User: The target is a DUF3805 domain-containing protein from Planctomycetaceae, possibly a single domain of it: MNFFNEYGISFEYPSEWELSKEVDETNGEIQVSVYGADSSFWLISLYFVEIPPEELLAQSVKVFRDEYNELDIYEFKGTMAGKECVGHDIEFVCSELINSAYLRVFKTELFTAFVLYQGTDQDLKTTLKDLEAISTSLECFDNDFEGYLNIV

The starting design is a 93-residue minibinder: MKKEEREQRVKEYLIIIFLVRRLMKRNPEIDPEIKEEGERELDELEELADKAKEDEEDFEEFMEKVDEFKKKLAEEGYLPEKDVKLLERVFGR

Predicted starting complex, target first:
Amino acid sequence: MNFFNEYGISFEYPSEWELSKEVDETNGEIQVSVYGADSSFWLISLYFVEIPPEELLAQSVKVFRDEYNELDIYEFKGTMAGKECVGHDIEFVCSELINSAYLRVFKTELFTAFVLYQGTDQDLKTTLKDLEAISTSLECFDNDFEGYLNIV
Amino acid sequence: MKKEEREQRVKEYLIIIFLVRRLMKRNPEIDPEIKEEGERELDELEELADKAKEDEEDFEEFMEKVDEFKKKLAEEGYLPEKDVKLLERVFGR
Repeated sequence: MNFFNEYGISFEYPSEWELSKEVDETNGEIQVSVYGADSSFWLISLYFVEIPPEELLAQSVKVFRDEYNELDIYEFKGTMAGKECVGHDIEFVCSELINSAYLRVFKTELFTAFVLYQGTDQDLKTTLKDLEAISTSLECFDNDFEGYLNIV
Repeated sequence: MKKEEREQRVKEYLIIIFLVRRLMKRNPEIDPEIKEEGERELDELEELADKAKEDEEDFEEFMEKVDEFKKKLAEEGYLPEKDVKLLERVFGR
């Protein structure tokens, strides 16, 4: 397992997966992505601008609607990084392959986070547990109760 | 330092500058004149940033100005110590 710990987030990911970082200072965005050898990937985008989680989520769903004719979209509510989290599970067809995408948004005192992980349904038979493990390992700078309690 | 590494670090500092500006703006307890002074210093840092991405000498000047500004954050009251510690925790600086 590899460990990432920058920008106020930390997570664990498989040793053979590749990590990429991108900074878009114009949009106040930092993106960290990890890629498997197959179609599977997990990413987190940190938005340091003031953007409501629901708005960010709606913009992300629009990207999928603009790209694909057939979507099955399901609501998600739960927790991530110890925070209230909303999102969608999306099933779509790309080049005759079924894909699943898992969209999750939450906010902290400093950023709004967007997490996306996906792959083809065939690849996910192997990798979904790895993607879920990355998500379960995710922590933020305010996982100390003081910071988190002040937001709520 | 390679150009790519220099560019990445400048971009990260631009994110930090953005956060400082946002935190100052939303804090009603900070004196408006202090906010205005802080805004001018942040504007100055942003103006240096484009050159700092391209040239190592300009990058060293940028870093000197960033270090000076970091000292001023608490000393001049641009941000409360709580917020300064939060930024250090997030960016390790």

How does it sit on the target?

Expert: It uses mainly helices 1 and 4. On helix 1, binder I15, F18 and L19 gather around target F48, binder E12 hydrogen-bonds to target Y7, and binder R22 and R26 form salt bridges with target E50. On helix 4, binder L86 and V90 rest against target L110 and F141. All structures and binding effects here are computed, with none measured by experiment.

User: What does K11H/E12M do in the first round?

Expert: It brings a large predicted loss, so the starting design remains the parent. Binder K11 lies against target V23 and E25, and binder E12 bonds to target Y7, but the variant cannot be placed reliably. Methionine is a poor hydrogen-bond partner, which may matter, though either substitution could be responsible.

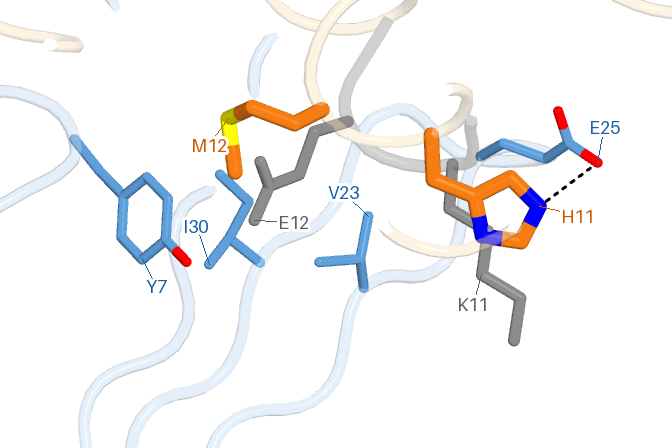
K11H/E12M near target Y7, V23, E25 and I30, with old side chains gray, new ones orange and target residues blue. Throughout, dashed lines are the polar contacts of just the one model drawn; the discussion ignores those that don't recur across predictions.

User: What about Q8M/I16L?

Expert: The modelled interaction gets stronger, and this becomes the parent. On helix 1, binder Q8 only grazes target Y7 and V23, whereas M8 settles against V23, plausibly a better match for that nonpolar side chain. Binder position 16 makes no lasting contact either way, and binder F91 loses touch with target Y7. Neither substitution can take sole credit.

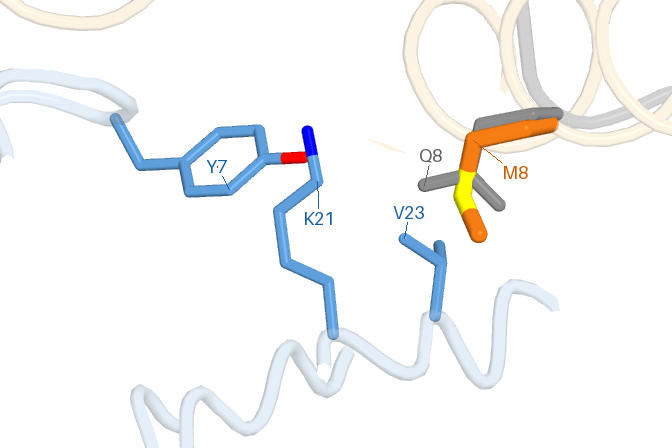
Q8M beside target Y7, K21 and V23.

User: And E12Y/L19A?

Expert: This is a far poorer predicted binder and is set aside. It replaces the binder carboxylate that bonds to target Y7 and trims the leucine covering target F48. Either could be costly, but there is no dependable bound arrangement to inspect.

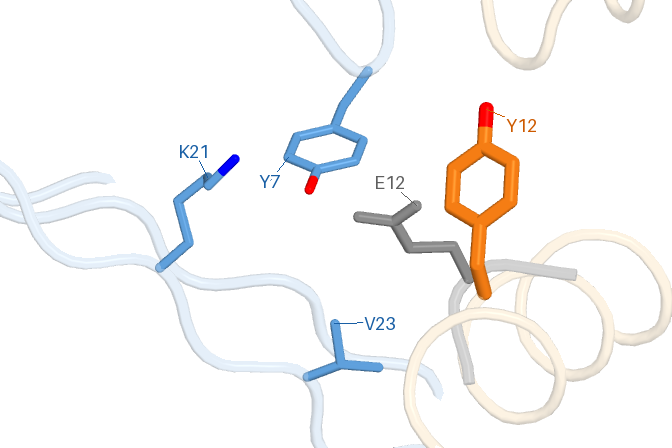
E12Y with target Y7, K21 and V23.

User: How does L19Y fare alone?

Expert: Its predicted effect is strongly negative, so the parent keeps L19. The tyrosine still touches target F48 and also reaches target L110, hydrogen-bonding to its backbone, while binder R22 loses its own bond there. Binder E12 gains a salt bridge with target K21. These contacts hardly explain so large a loss; perhaps a bulky, polar-tipped ring fits this nonpolar patch poorly.

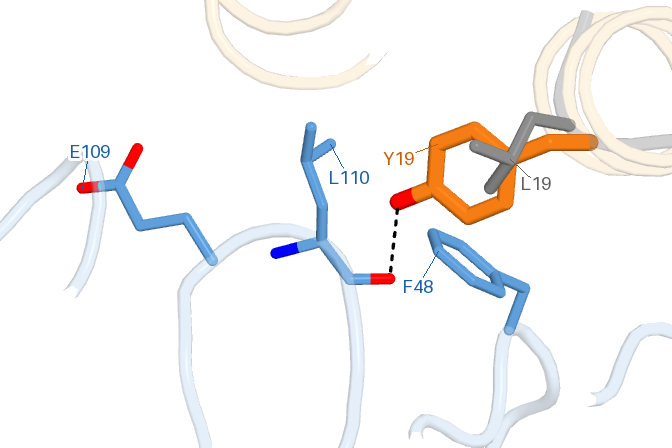
L19Y next to target F48, E109 and L110.

User: What happens with K11E/I15Y?

Expert: The modelled interaction gets much weaker, and the parent stays. Binder I15 nestles among target V23, E25, G28, I30 and F48, where tyrosine may be too large. K11E also puts an acid near target E25. The variant's placement is uncertain, and this round cannot separate the two effects.

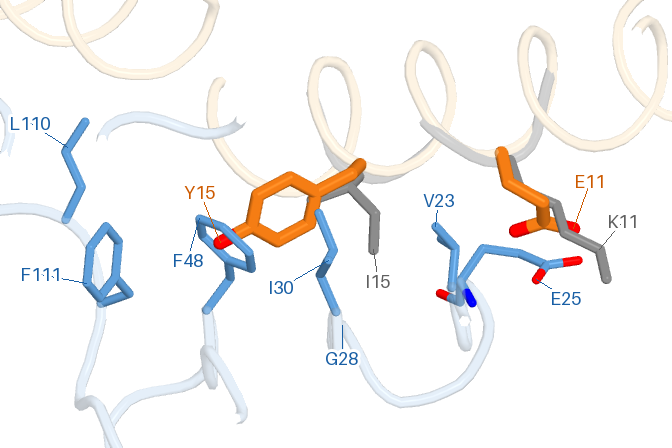
K11E/I15Y laid onto the parent's pose, near target V23, E25, I30 and F48.

User: What does E12H do?

Expert: It is predicted to be very harmful and is dropped. Changing this helix 1 residue alone leaves the binder without a reliable docking position. Although binder E12 sits near the like charge of target E6, its hydrogen bond to target Y7 appears worth that cost. Losing it could also account for the pairs containing E12M and E12Y.

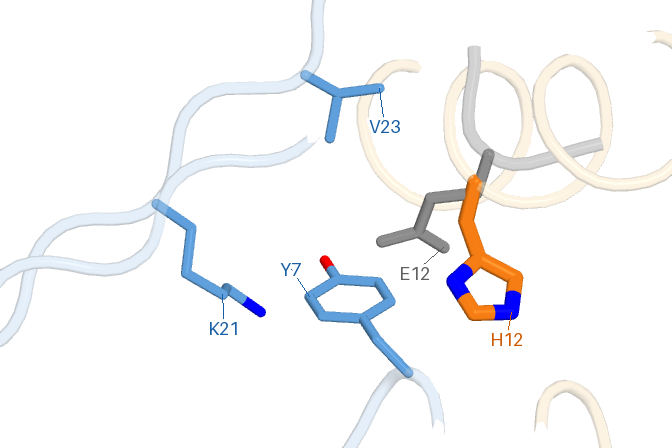
E12H alongside target Y7, K21 and V23.

User: How about I15K/R89A?

Expert: The result is a large predicted loss, and neither is kept. I15K puts a charge by the nonpolar target I30 and F48, while R89A removes a helix 4 side chain that leans on target F141 and bonds to its backbone. Both are plausible costs, but no trustworthy complex emerges to distinguish them.

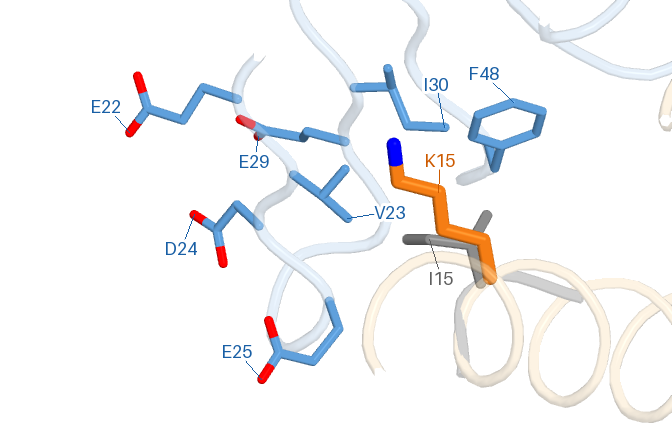
I15K superimposed on the parent's pose, among target V23, E25, I30 and F48.

User: What if the charge is reversed with R22E?

Expert: That is predicted to be harmless, though without a gain the parent keeps R22. This helix 1 arginine pairs with target E50 and bonds to the backbones of target F48 and L110; glutamate merely brushes F48. New contacts, from binder L19 to target L110 and binder R26 to target E50, may compensate. A well-connected residue can evidently be dispensable.

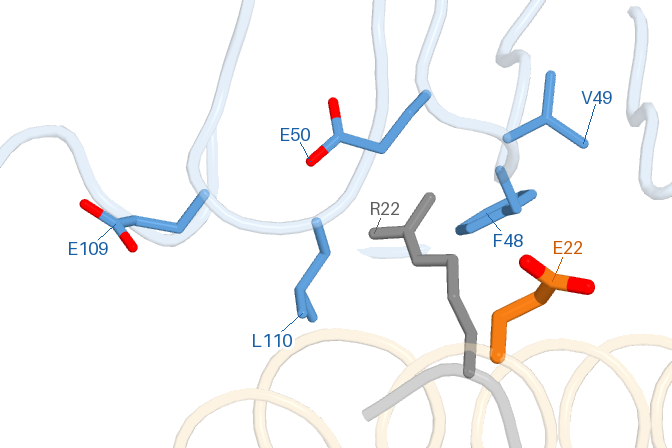
R22E near target F48, E50 and L110.

User: And L14V?

Expert: Predicted binding is about unchanged, and L14 stays. Both side chains rest against target E25 from helix 1, so the shorter one seems sufficient. Binder L19 also picks up contact with target L110.

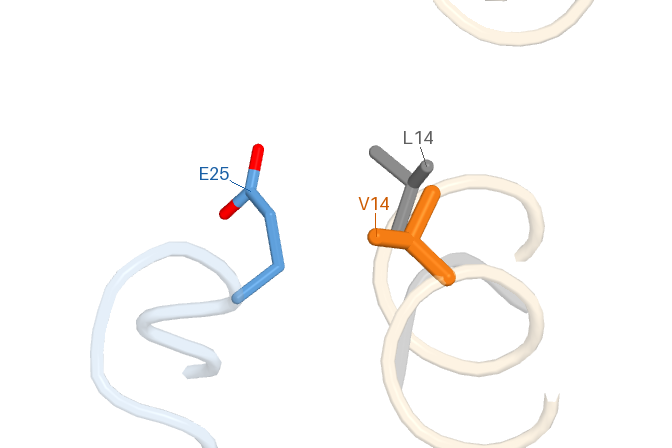
L14V beside target E25.

User: What comes of K11E/R22E?

Expert: The predicted effect is neutral, leaving the parent in place. Binder E11 lies along target V23 and E25 as lysine does, suggesting that charge matters little there, while binder E22 has no persistent contact. Nearby contacts shuffle: binder M8 and E12 gain target K21 and V23, respectively, while binder I15 and F18 lose target V23 and F48. This tolerance makes I15Y the likelier cause of the K11E/I15Y result.

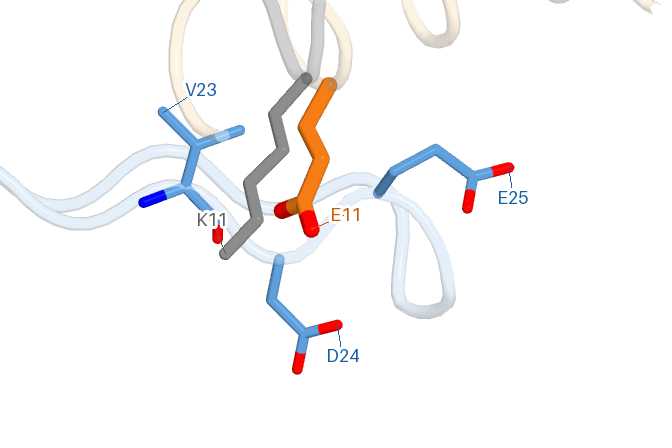
K11E with target V23, D24 and E25.

User: What about I15H/R22E?

Expert: It makes a much poorer predicted binder and is discarded. Since R22E alone is tolerated, I15H is the probable cause. The histidine bonds to the backbone of target G28 and still meets I30 and F48, but gives up V23 and E25. Binder E22 scarcely reaches target F48, and binder V90 loses its backbone bond to target Y7. A new hydrogen bond apparently cannot replace isoleucine's nonpolar fit.

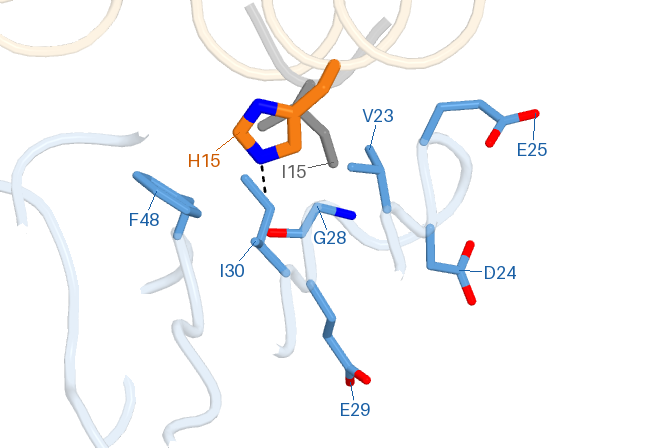
I15H among target V23, E25, G28, I30 and F48.

User: How does R22V/V90I do?

Expert: The modelled interaction gets far weaker, so the parent stands. Binder V22 loses the arginine's contacts. On helix 4, binder I90 keeps the backbone bond to target Y7 but, despite being larger, loses valine's contacts with target F48 and F141. The tolerance for R22E points toward V90I, though neither substitution here is tried alone.

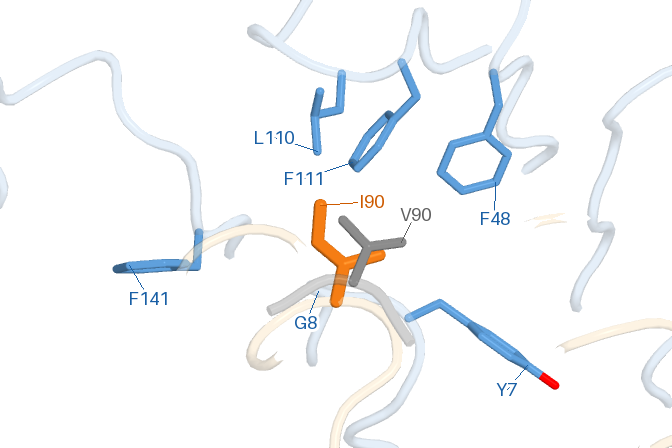
V90I near target Y7, G8, F48, L110 and F141.

User: And Y13V/M24Q?

Expert: The pair is predicted to be helpful and joins the parent. Neither helix 1 position steadily touches the target before or after, so contacts do not explain the gain. An effect on the binder's own packing is possible, from either substitution or both.

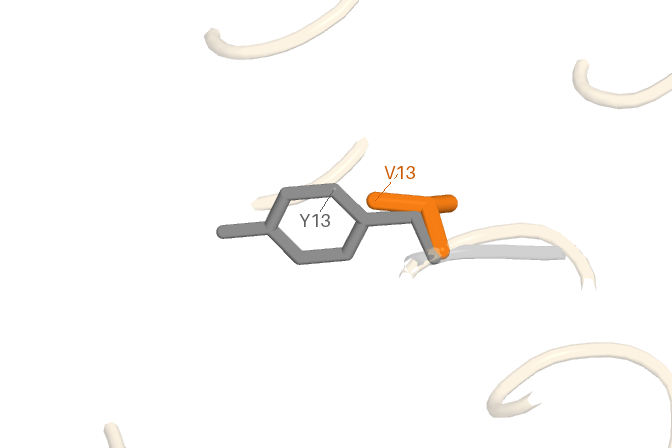
Y13V, with no target residue close enough to draw.

User: What does F18I do?

Expert: It gives a predicted gain and is carried forward. Binder F18 presses on target F48 and V49 from helix 1, whereas isoleucine only skims them and target E25 and G28. Reduced contact does not itself explain the improvement; removing the ring may let neighbouring residues seat better.

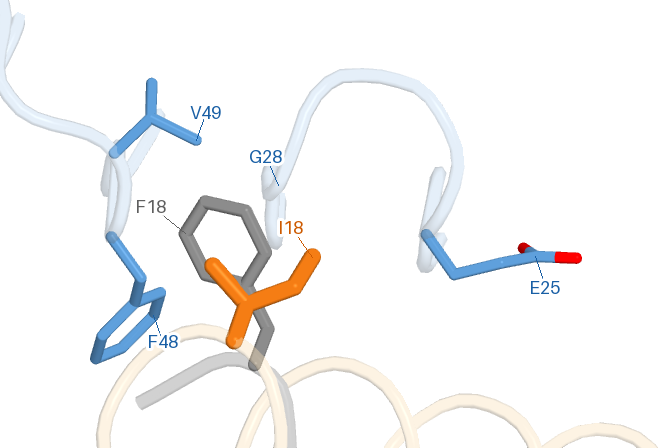
F18I beside target E25, G28, F48 and V49.

User: What about I15H/L86G?

Expert: The predicted effect is sharply negative, and the parent is retained. Binder H15 bonds to the backbones of target D24 and E29 but again loses V23 and E25. Glycine removes the helix 4 side chain spanning target E109, L110, F141 and F145, and may loosen the helix. Binder V90 also leaves target L110 and F141, and binder D50 approaches the like charge of target E25. Both substitutions may contribute.

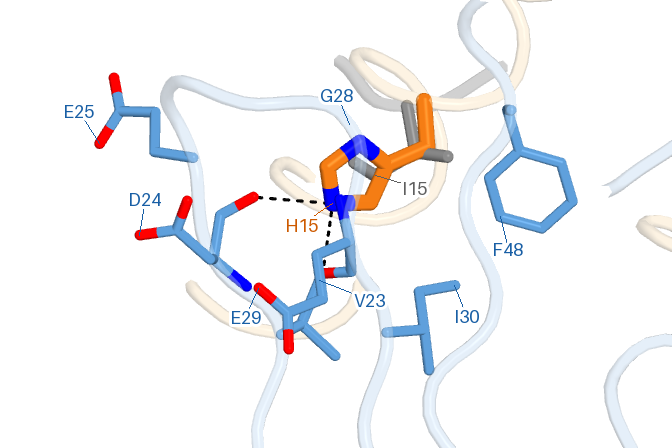
I15H with target D24, G28, E29, I30 and F48.

User: Which design is best overall?

Expert: The one carrying Q8M/Y13V/I16L/F18I/M24Q, a far better predicted binder than the start, with a confidently modelled interface: MKKEEREMRVKEVLILIILVRRLQKRNPEIDPEIKEEGERELDELEELADKAKEDEEDFEEFMEKVDEFKKKLAEEGYLPEKDVKLLERVFGR

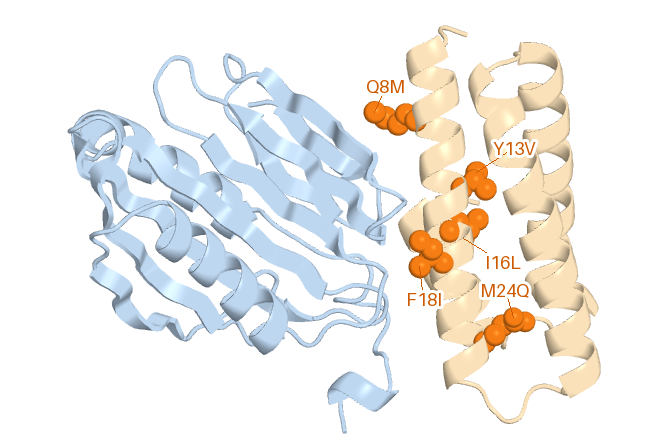
The final complex, with the target pale blue, the binder pale orange and side chains that differ from the start as orange spheres.

User: What does this target want from a binder?

Expert: The predictions favor aliphatic side chains fitted to its nonpolar surface: binder I15 against target V23, I30 and F48, and binder L19 against target F48 and L110. They also favor binder E12, hydrogen-bonded to target Y7. On helix 4, binder L86 and V90 cover target L110 and F141, and binder R89 pairs with target D144, although support for keeping these comes only from paired substitutions.

Isoleucine is preferred to phenylalanine at binder position 18, and Q8M/I16L and Y13V/M24Q are favored as pairs. Binder positions 11 and 22 can accept glutamate, and 14 valine. The predictions argue against replacing binder E12, putting tyrosine at 19, or placing aromatic or charged residues at 15, even where a new hydrogen bond forms.